# Side-chain substitutions in a minibinder against a GAF domain-containing protein

A protein surface that mixes hydrophobic and charged groups poses a chemical problem: a binder must cover the nonpolar atoms without stranding charges away from water or from a partner. Such a surface was presented by the target here, a GAF domain-containing protein from Alphaproteobacteria. The starting design was a 63-residue minibinder with two helices. All structures and binding outcomes described here were computed, and none was measured.

Target sequence: MVPFQQLLDDAFPPSTDRALMRSVSQAVALASDVMENELFLKSLIGMDIRGHIRRAAVLFSVHEACKSGDLPFESEMTRMPLGGGHWVELRSGQFRAHVCRTDGPVAFPEETPTRQDQRLSNQLELFDRNPVVVPLHGALTQEMYAWLTFGANGSDLTHLCWGMPEAGRNSWLARANVLSRLGPIEVVPVDVPTSGLVLRFRDHIEEALRKNDHESNLNIKS

Starting binder sequence: SREEFFASMALAVRQALDYIGDKMAELIRRDGYVSKKQMAILSKYLGEFFREVRQRIRAELAQ

In silico complex, binder last:
């Protein structure tokens, strides 16, 4: 049996999770800030393109992190062959990957002609064959296909996962939740208490924001 | 141990960044945007937080 989970974890190891989380989180926050500070993007028409702006920010940030060496993946920004527009294609180990927004941590992205075509690399028949077929499959094992899936609520990243989908159905051959598997330092048990340093930081911000709100209300038109 | 110290600092940094993201989302939900003054407040105290973390790391390395 092909160890798809081990192969995925080797290509996209936990050691990359902190930098990946930072890149995507900052991109989501930046996109939210851009959409808030441009009047036309706050209109009903502008709201229709919020997903595209967020996607562009995330793709750009991940690509730049790879180019700078913050992430160890190879990354190319290329035009999609079956659709209009550009993608960031990541490569690591025997995987190619694209970045997709999804509605939840286990959800599949919206199907597109490009995604449908790319998933064909993951056909189980290509992996379950006898050893004679494995050499013929060698070119196919050099390019398994995965997604980096994310979601956001406003400026907050809600999930970030690697997933290797089956070719013809919505089932995961392998999956890793980046936010939950961040290294021992960043894997926060539900019951880990918040440090006093962080609590003071929060308290200072809450008080300063409260004072700012009060001053703004005093300046409102009667 | 020193390893536990660095683990606790990394956790604090993650918790601070998570709080900032949550607060920005809250302000956007409430007001539709984050104002320049609100961003300045968030930036000021995040900067102070990182300075405190760096000071604690320096103190630990000096032992």
């Amino acid at each position: 049996m092909v160890p798809f989970q081990q192969l995925l974890d080797d290509a996209f190891p936990p050691s990359t999770d902190r930098a990946l989380m930072r890149s995507v989180s900052q991109a989501v926050a930046l996109a939210s800030d851009v959409m808030e500070n441009e009047l036309f993007l706050k209109s009903l028409i502008g709201m229709d393109i919020r997903g595209h702006i967020r996607r562009a920010a995330v793709l750009f940030s991940v690509h730049e992190a790879c180019k700078s060496g913050d992430l160890p993946f190879e990354s190319e920004m290329t035009r999609m062959p079956l659709g209009g527009g550009h993608w960031v294609e990541l490569r690591s180990g025997q995987f190619r990957a694209h970045v997709c927004r999804t509605d939840g941590p286990v959800a599949f992205p919206e199907e597109t002609p490009t995604r449908q075509d790319q998933r064909l690399s993951n056909q189980l028949e290509l992996f379950d064959r006898n050893p004679v077929v494995v050499p013929l499959h060698g070119a196919l094992t050099q390019e398994m296909y995965a997604w980096l899936t994310f979601g956001a609520n406003g400026s907050d990243l809600t999930h970030l996962c690697w997933g290797m989908p089956e070719a013809g159905r919505n089932s995961w051959l392998a999956r890793a939740n980046v936010l939950s598997r961040l290294g021992p330092i960043e894997v926060v048990p539900v019951d880990v208490p918040t440090s006093g340093l962080v609590l003071r930081f929060r308290d200072h911000i809450e008080e300063a924001l409260r004072k700012n709100d009060h001053e703004s209300n005093l300046n409102i038109k009667s | 141990s020193r390893e536990e110290f660095f683990a606790s600092m990394a956790l604090a940094v993650r918790q601070a960044l998570d709080y900032i993201g949550d607060k920005m989302a809250e302000l956007i939900r409430r007001d539709g945007y984050v104002s320049k003054k609100q961003m300045a407040i968030l930036s000021k105290y995040l900067g102070e937080f990182f300075r405190e973390v760096r000071q604690r790391i320096r103190a630990e390395l000096a032992q």

In the starting model, binder residues Ala16, Tyr19, Ile20, Tyr45, Leu46 and Phe49 gathered around Phe201 on a helix of the target. Farther along that helix, target Glu206 and Asp213 formed salt bridges with binder Lys23 and Arg30, respectively. Each design below was made by substitution in the best binder so far, called the template, and was compared with it.

(1) Phenylalanine in place of Tyr45, in the second helix, left predicted binding about the same. The pose shifted, but the ring still lay against target Phe201, His204 and Ile205, and now reached Ala208 as well. The tyrosine hydroxyl therefore seemed to contribute little. The template kept Tyr45.

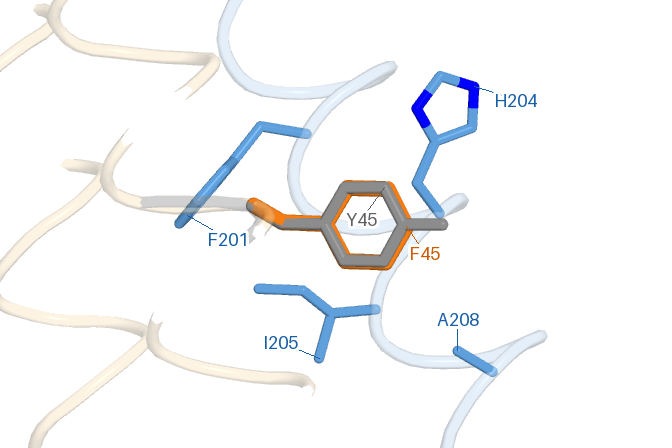
Phenylalanine (new side chain, orange) in place of Tyr45 (old side chain, gray), with target Phe201, His204, Ile205 and Ala208 in blue. These views use one predicted model apiece and draw its polar contacts as dashes; only those that persist from model to model count as bonds in the text.

(2) Methionine in place of Ala16, in the first helix, gave a predicted gain. Alanine had touched only target Phe201, whereas methionine also reached Val198. The binder resettled, bringing its Glu48 and Glu52 against target Phe201 while its Tyr19 and Ile20 left that ring and its Leu42 left target Ile205. The longer, flexible side chain probably filled hydrophobic space that a methyl group could not. This design became the template.

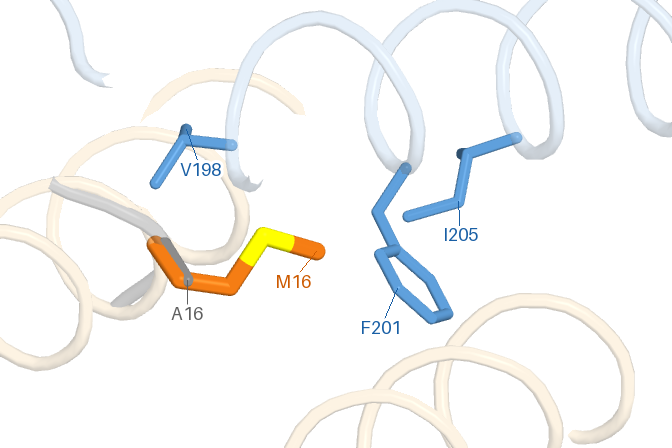
Methionine in place of Ala16, with target Val198, Phe201 and Ile205.

(3) With tyrosine in place of Ile41, in the second helix, the design was predicted to bind more weakly. Both side chains met target Ala208, Leu209 and Asn212, so the contacts did not explain the loss. A compact aliphatic group may simply have fitted there better than a phenol ring. Ile41 was retained.

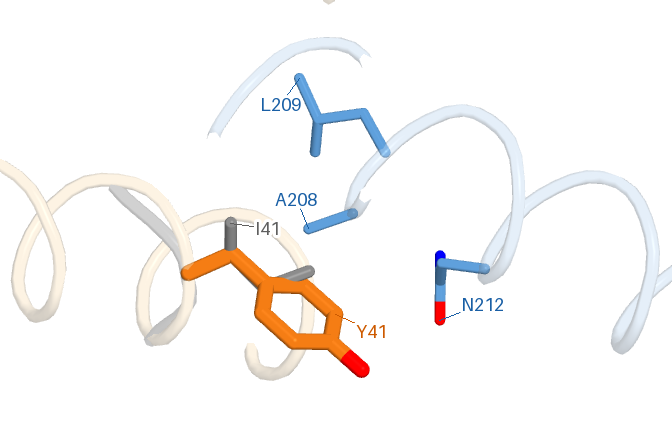
Tyrosine in place of Ile41, beside target Ala208, Leu209 and Asn212.

(4) Phenylalanine in place of Ala10, glutamate in place of Gln15 and tryptophan in place of Tyr19, all in the first helix, together caused a large predicted loss. No reliable complex emerged. In the template, Ala10 had no regular partner, but Gln15 hydrogen-bonded to the backbone of target Pro193 and Ser195, and Tyr19 to target Glu206. Glutamate lacks the amide's donor group and tryptophan lacks the hydroxyl, so either could have broken these bonds, although the effects could not be separated. All three substitutions were discarded.

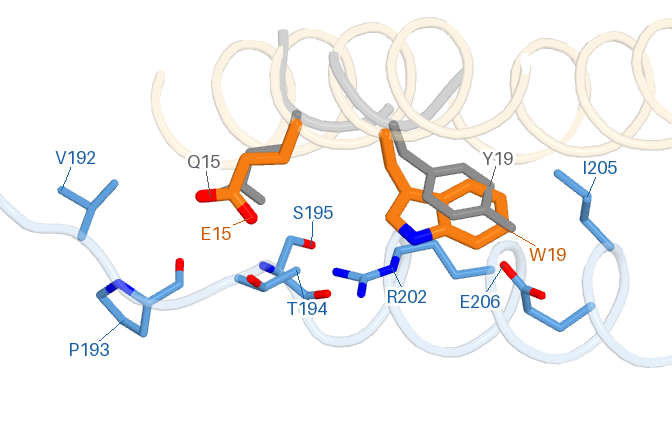
Glutamate in place of Gln15 and tryptophan in place of Tyr19, overlaid on the template's pose near target Pro193, Ser195, Arg202, Ile205 and Glu206.

(5) A design with tryptophan in place of Arg14, lysine in place of Met24 and leucine in place of Phe50 outperformed the template in silico. None of the old residues had consistently touched the target. In the shifted pose, Trp14 on the first helix rested against target Arg22, while Lys24 formed a salt bridge with target Asp156 and a hydrogen bond to the backbone of target Leu157. Leu50, on the second helix, only grazed target Ala29 and Ser155. Binder Leu17, Met39 and Ser43 also found partners in target Ser25, Thr158 and Asp156, respectively, though binder Glu52 left target Phe201. The gain plausibly came from this broader interface, and all three substitutions entered the template.

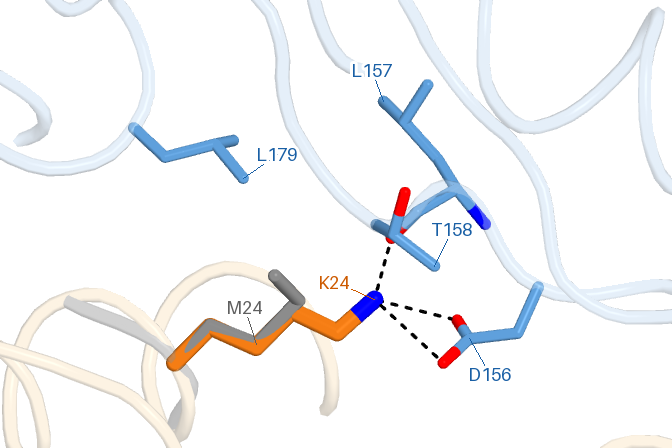
Lysine in place of Met24, with target Asp156, Leu157, Thr158 and Leu179.

(6) Leucine in place of Phe49, in the second helix, brought a predicted loss. The phenyl ring had spanned target Leu197, Val198 and Phe201, but leucine no longer reached Leu197. Elsewhere, binder Leu42 regained target Ile205, and binder Ser43 moved its hydrogen bond from target Asp156 to the backbone of Asn153. The hydrophobic patch appeared to favor the broader side chain, and Phe49 stayed.

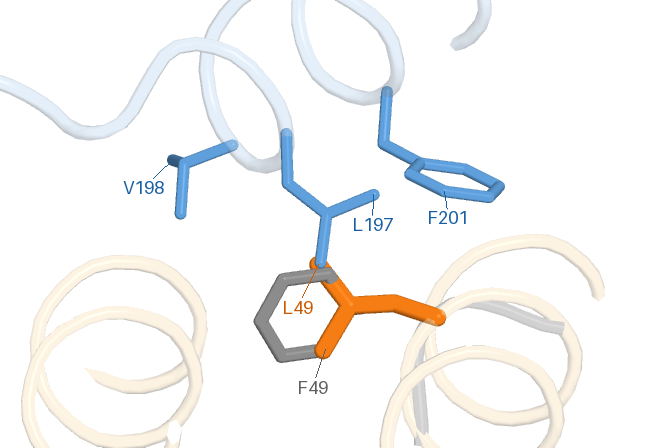
Leucine in place of Phe49, with target Leu197, Val198 and Phe201.

(7) Lysine in place of Ala7 made no appreciable difference in silico. Neither residue, early in the first helix, held a lasting contact with the target, so the added charge probably remained in solvent. The template was unchanged.

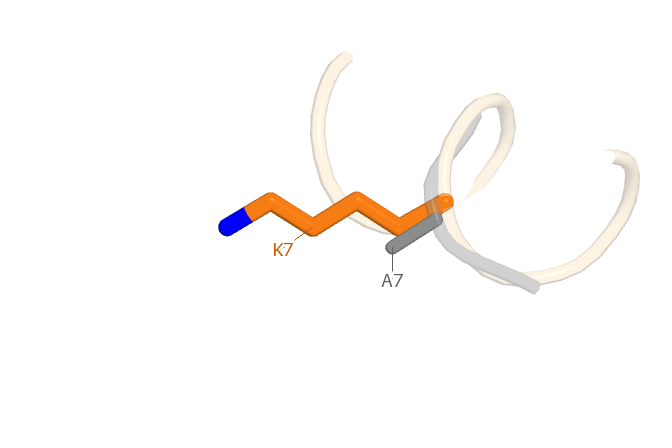
Lysine in place of Ala7, with no target residue near enough to be drawn.

(8) With glutamate in place of Gln38, in the second helix, the design was predicted to bind more tightly. Glutamate kept the contact with target Leu209 but put a negative charge near target Asp213, which would ordinarily be unfavorable. The contacts thus offered no explanation for the gain. Glu38 was carried forward in the template.

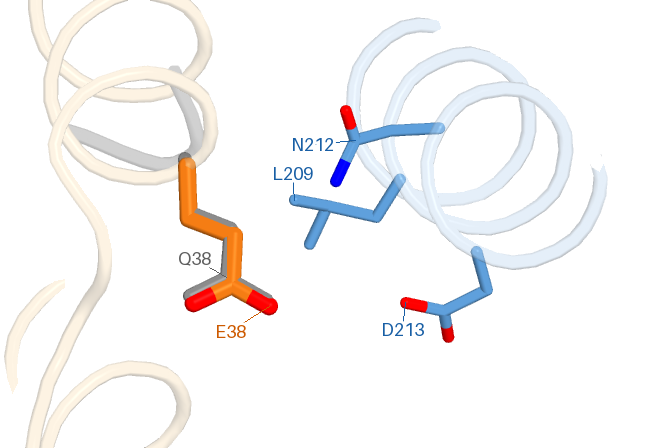
Glutamate in place of Gln38, near target Leu209, Asn212 and Asp213.

(9) Valine in place of Leu11, lysine in place of Trp14 and histidine in place of Ser43 produced a design that greatly underperformed in silico. On the first helix, valine only brushed target Val192, where leucine had packed, and lysine lost tryptophan's contacts with target Arg22 and Gln26. On the second, histidine gave up serine's hydrogen bond to target Asp156. The pose moved and further contacts disappeared, including a salt bridge from binder Asp18 to target Arg18. The loss could not be assigned to any one substitution, and none was kept.

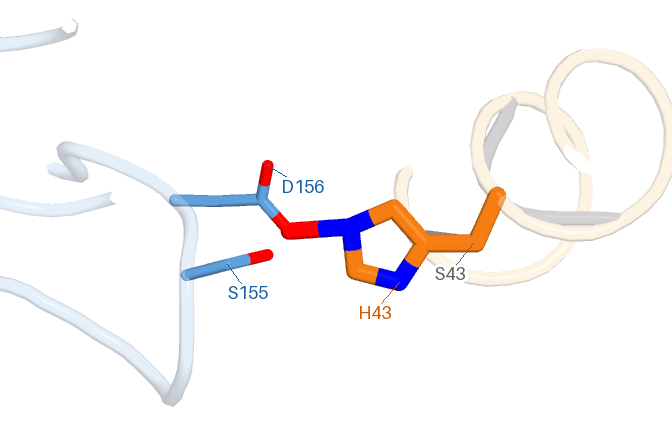
Histidine in place of Ser43, with target Ser155 and Asp156.

(10) Arginine in place of Trp14, a return to the starting residue, led to a predicted loss. Arginine still touched target Arg22, but it set two positive charges side by side and did not keep the contact with target Gln26. This reversal isolated the value of Trp14, whose neutral indole was probably a better neighbor for a guanidinium group. The template retained tryptophan.

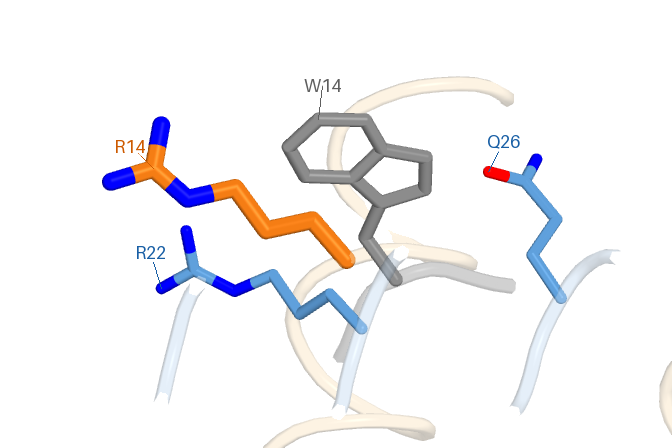
Arginine in place of Trp14, beside target Arg22 and Gln26.

(11) Glutamine in place of Met16, methionine in place of Arg56 and lysine in place of Arg58 gave a large predicted loss. The binder could not be placed with confidence. On the template's second helix, Arg56 had touched target Leu197 near the like charge of Arg200, and Arg58 had hydrogen-bonded to target Asn37. A polar amide at binder position 16, facing target Val198 and Phe201, was a plausible cause, but it was not tested alone. The design was set aside.

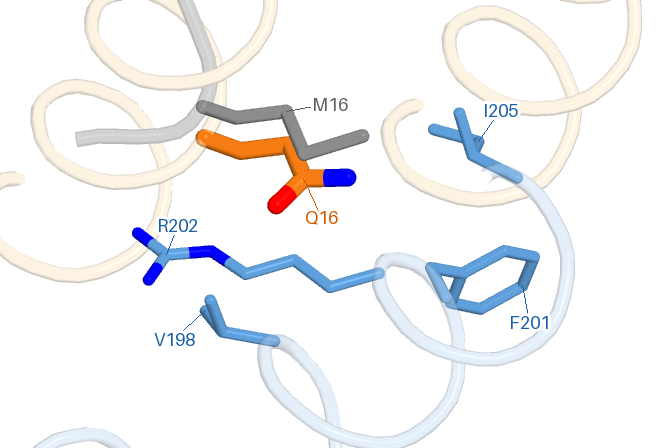
Glutamine in place of Met16, with target Val198, Phe201, Arg202 and Ile205.

(12) The design with arginine in place of Ala25, in the first helix, was predicted to bind much more weakly. Alanine had lightly touched target Leu179 and Leu182, whereas arginine found no stable partner. Packing was also lost between binder Trp14 and target Gln26, and between binder Ser43 and target Asp156. A long, charged side chain may have been hard to accommodate beside the leucines, though the contacts alone did not account for so large an effect. Ala25 remained.

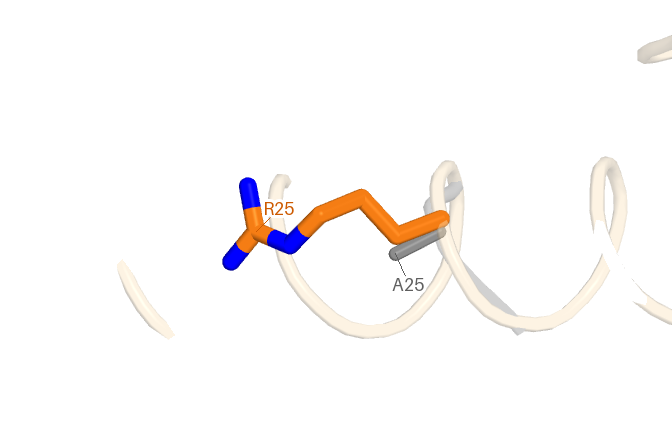
Arginine in place of Ala25, with no target residue within drawing distance.

(13) Tyrosine in place of Arg58, late in the second helix, performed about as well as the template in silico. The hydrogen bond to target Asn37 vanished, as did the same packing by binder Trp14 and Ser43 that the preceding design had lost. These particular contacts therefore appeared dispensable. The substitution was not adopted.

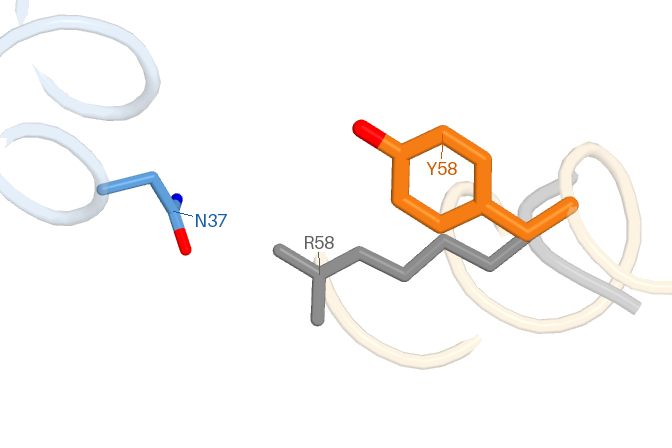
Tyrosine in place of Arg58, with target Asn37.

(14) Combining lysine in place of Gly21, valine in place of Ala25 and asparagine in place of Phe49 resulted in a large predicted loss. The bound arrangement was left uncertain. In the template's first helix, Gly21 had skimmed target Met21 and Leu182, and Ala25 had lain near target Leu179 and Leu182, so larger residues may have crowded that surface. Asparagine also removed the ring that had covered target Leu197, Val198 and Phe201. These possible causes were not distinguished, and the template stood.

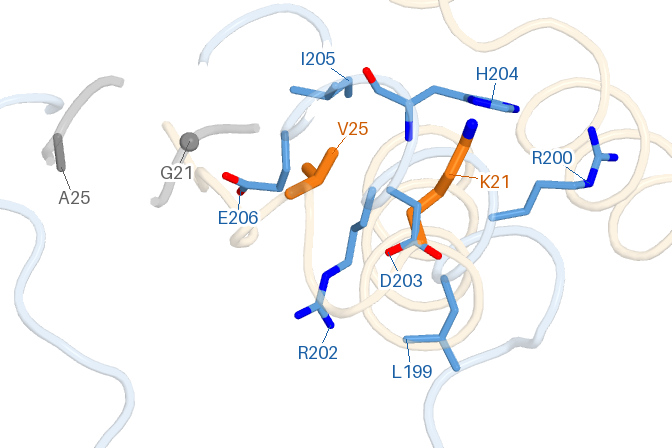
Valine in place of Ala25 and lysine in place of Gly21, overlaid on the template's pose, with target Leu199, Arg200 and Arg202 through Glu206.

(15) With proline in place of Glu52, the design underperformed severely in silico. Glutamate had rested on target Leu197 and formed a salt bridge with target Arg200, but the new design gave no dependable pose. Proline removes both the charge and a backbone hydrogen-bond donor, and it probably distorted the second helix close to binder Phe49. Glu52 was kept.

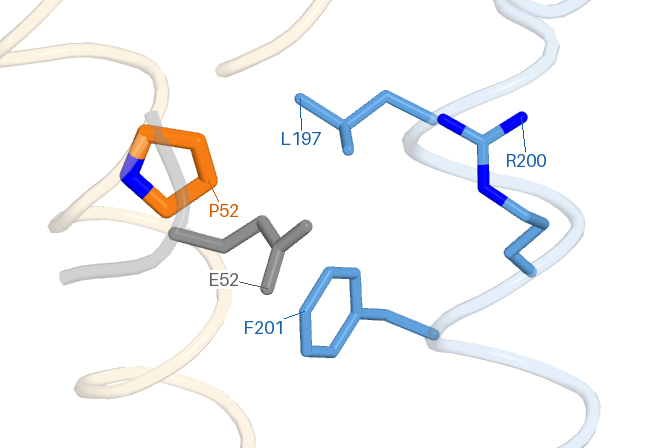
Proline in place of Glu52, near target Leu197, Arg200 and Phe201.

(16) Phenylalanine in place of Met16 yielded a predicted loss. The ring kept methionine's contacts with target Val198 and Phe201 and added Arg202 and Ile205. Binder Leu42 also reached target Ile205, while binder Trp14 parted from target Gln26. Touching more residues was evidently not enough. Since methionine had outperformed both alanine and phenylalanine, this position seemed to reward hydrophobic reach combined with flexibility. Met16 stayed.

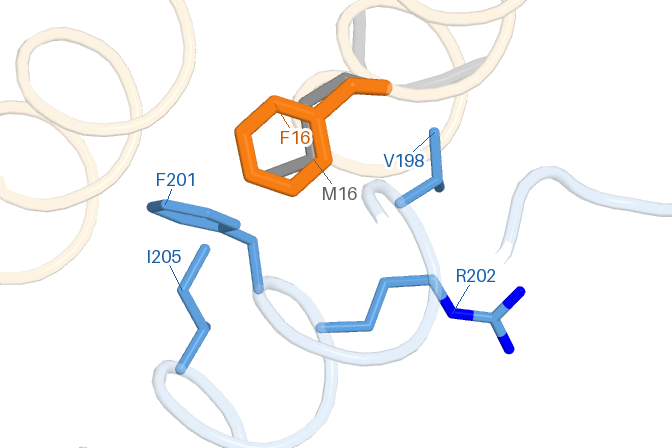
Phenylalanine in place of Met16, with target Val198, Phe201, Arg202 and Ile205.

The best design overall was design 8, which carried tryptophan in place of Arg14, methionine in place of Ala16, lysine in place of Met24, glutamate in place of Gln38 and leucine in place of Phe50. It far outperformed the starting binder in silico, and its interface was modelled with confidence.

Final binder sequence: SREEFFASMALAVWQMLDYIGDKKAELIRRDGYVSKKEMAILSKYLGEFLREVRQRIRAELAQ

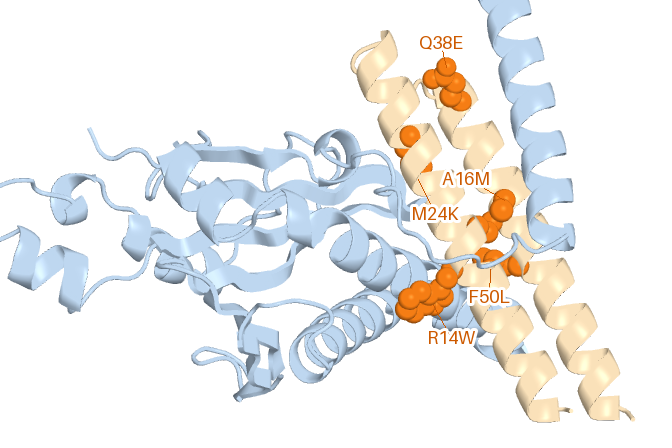
The whole final complex, with the target in pale blue, the binder in pale orange and the side chains that differ from the start as orange spheres.

Taken together, the predictions favored well-fitted hydrophobic cover for the target helix bearing Leu197, Val198, Phe201, Ile205 and Leu209. On the binder, this meant flexible methionine at position 16, phenylalanine over leucine at 49, either tyrosine or phenylalanine at 45, and isoleucine over tyrosine at 41. They also favored binder Trp14 against target Arg22 and, for no evident structural reason, binder Glu38. Polar links surrounded this core, from binder Gln15 to the target backbone and from binder Tyr19, Lys24 and Glu52 to target Glu206, Asp156 and Arg200, respectively, although the worth of each bond was not isolated. Binder positions 7 and 58 tolerated the single substitutions tried. The predictions argued against arginine at binder positions 14 and 25, a phenyl ring at 16 and proline at 52, and, less certainly, against polar side chains at 16 and 49.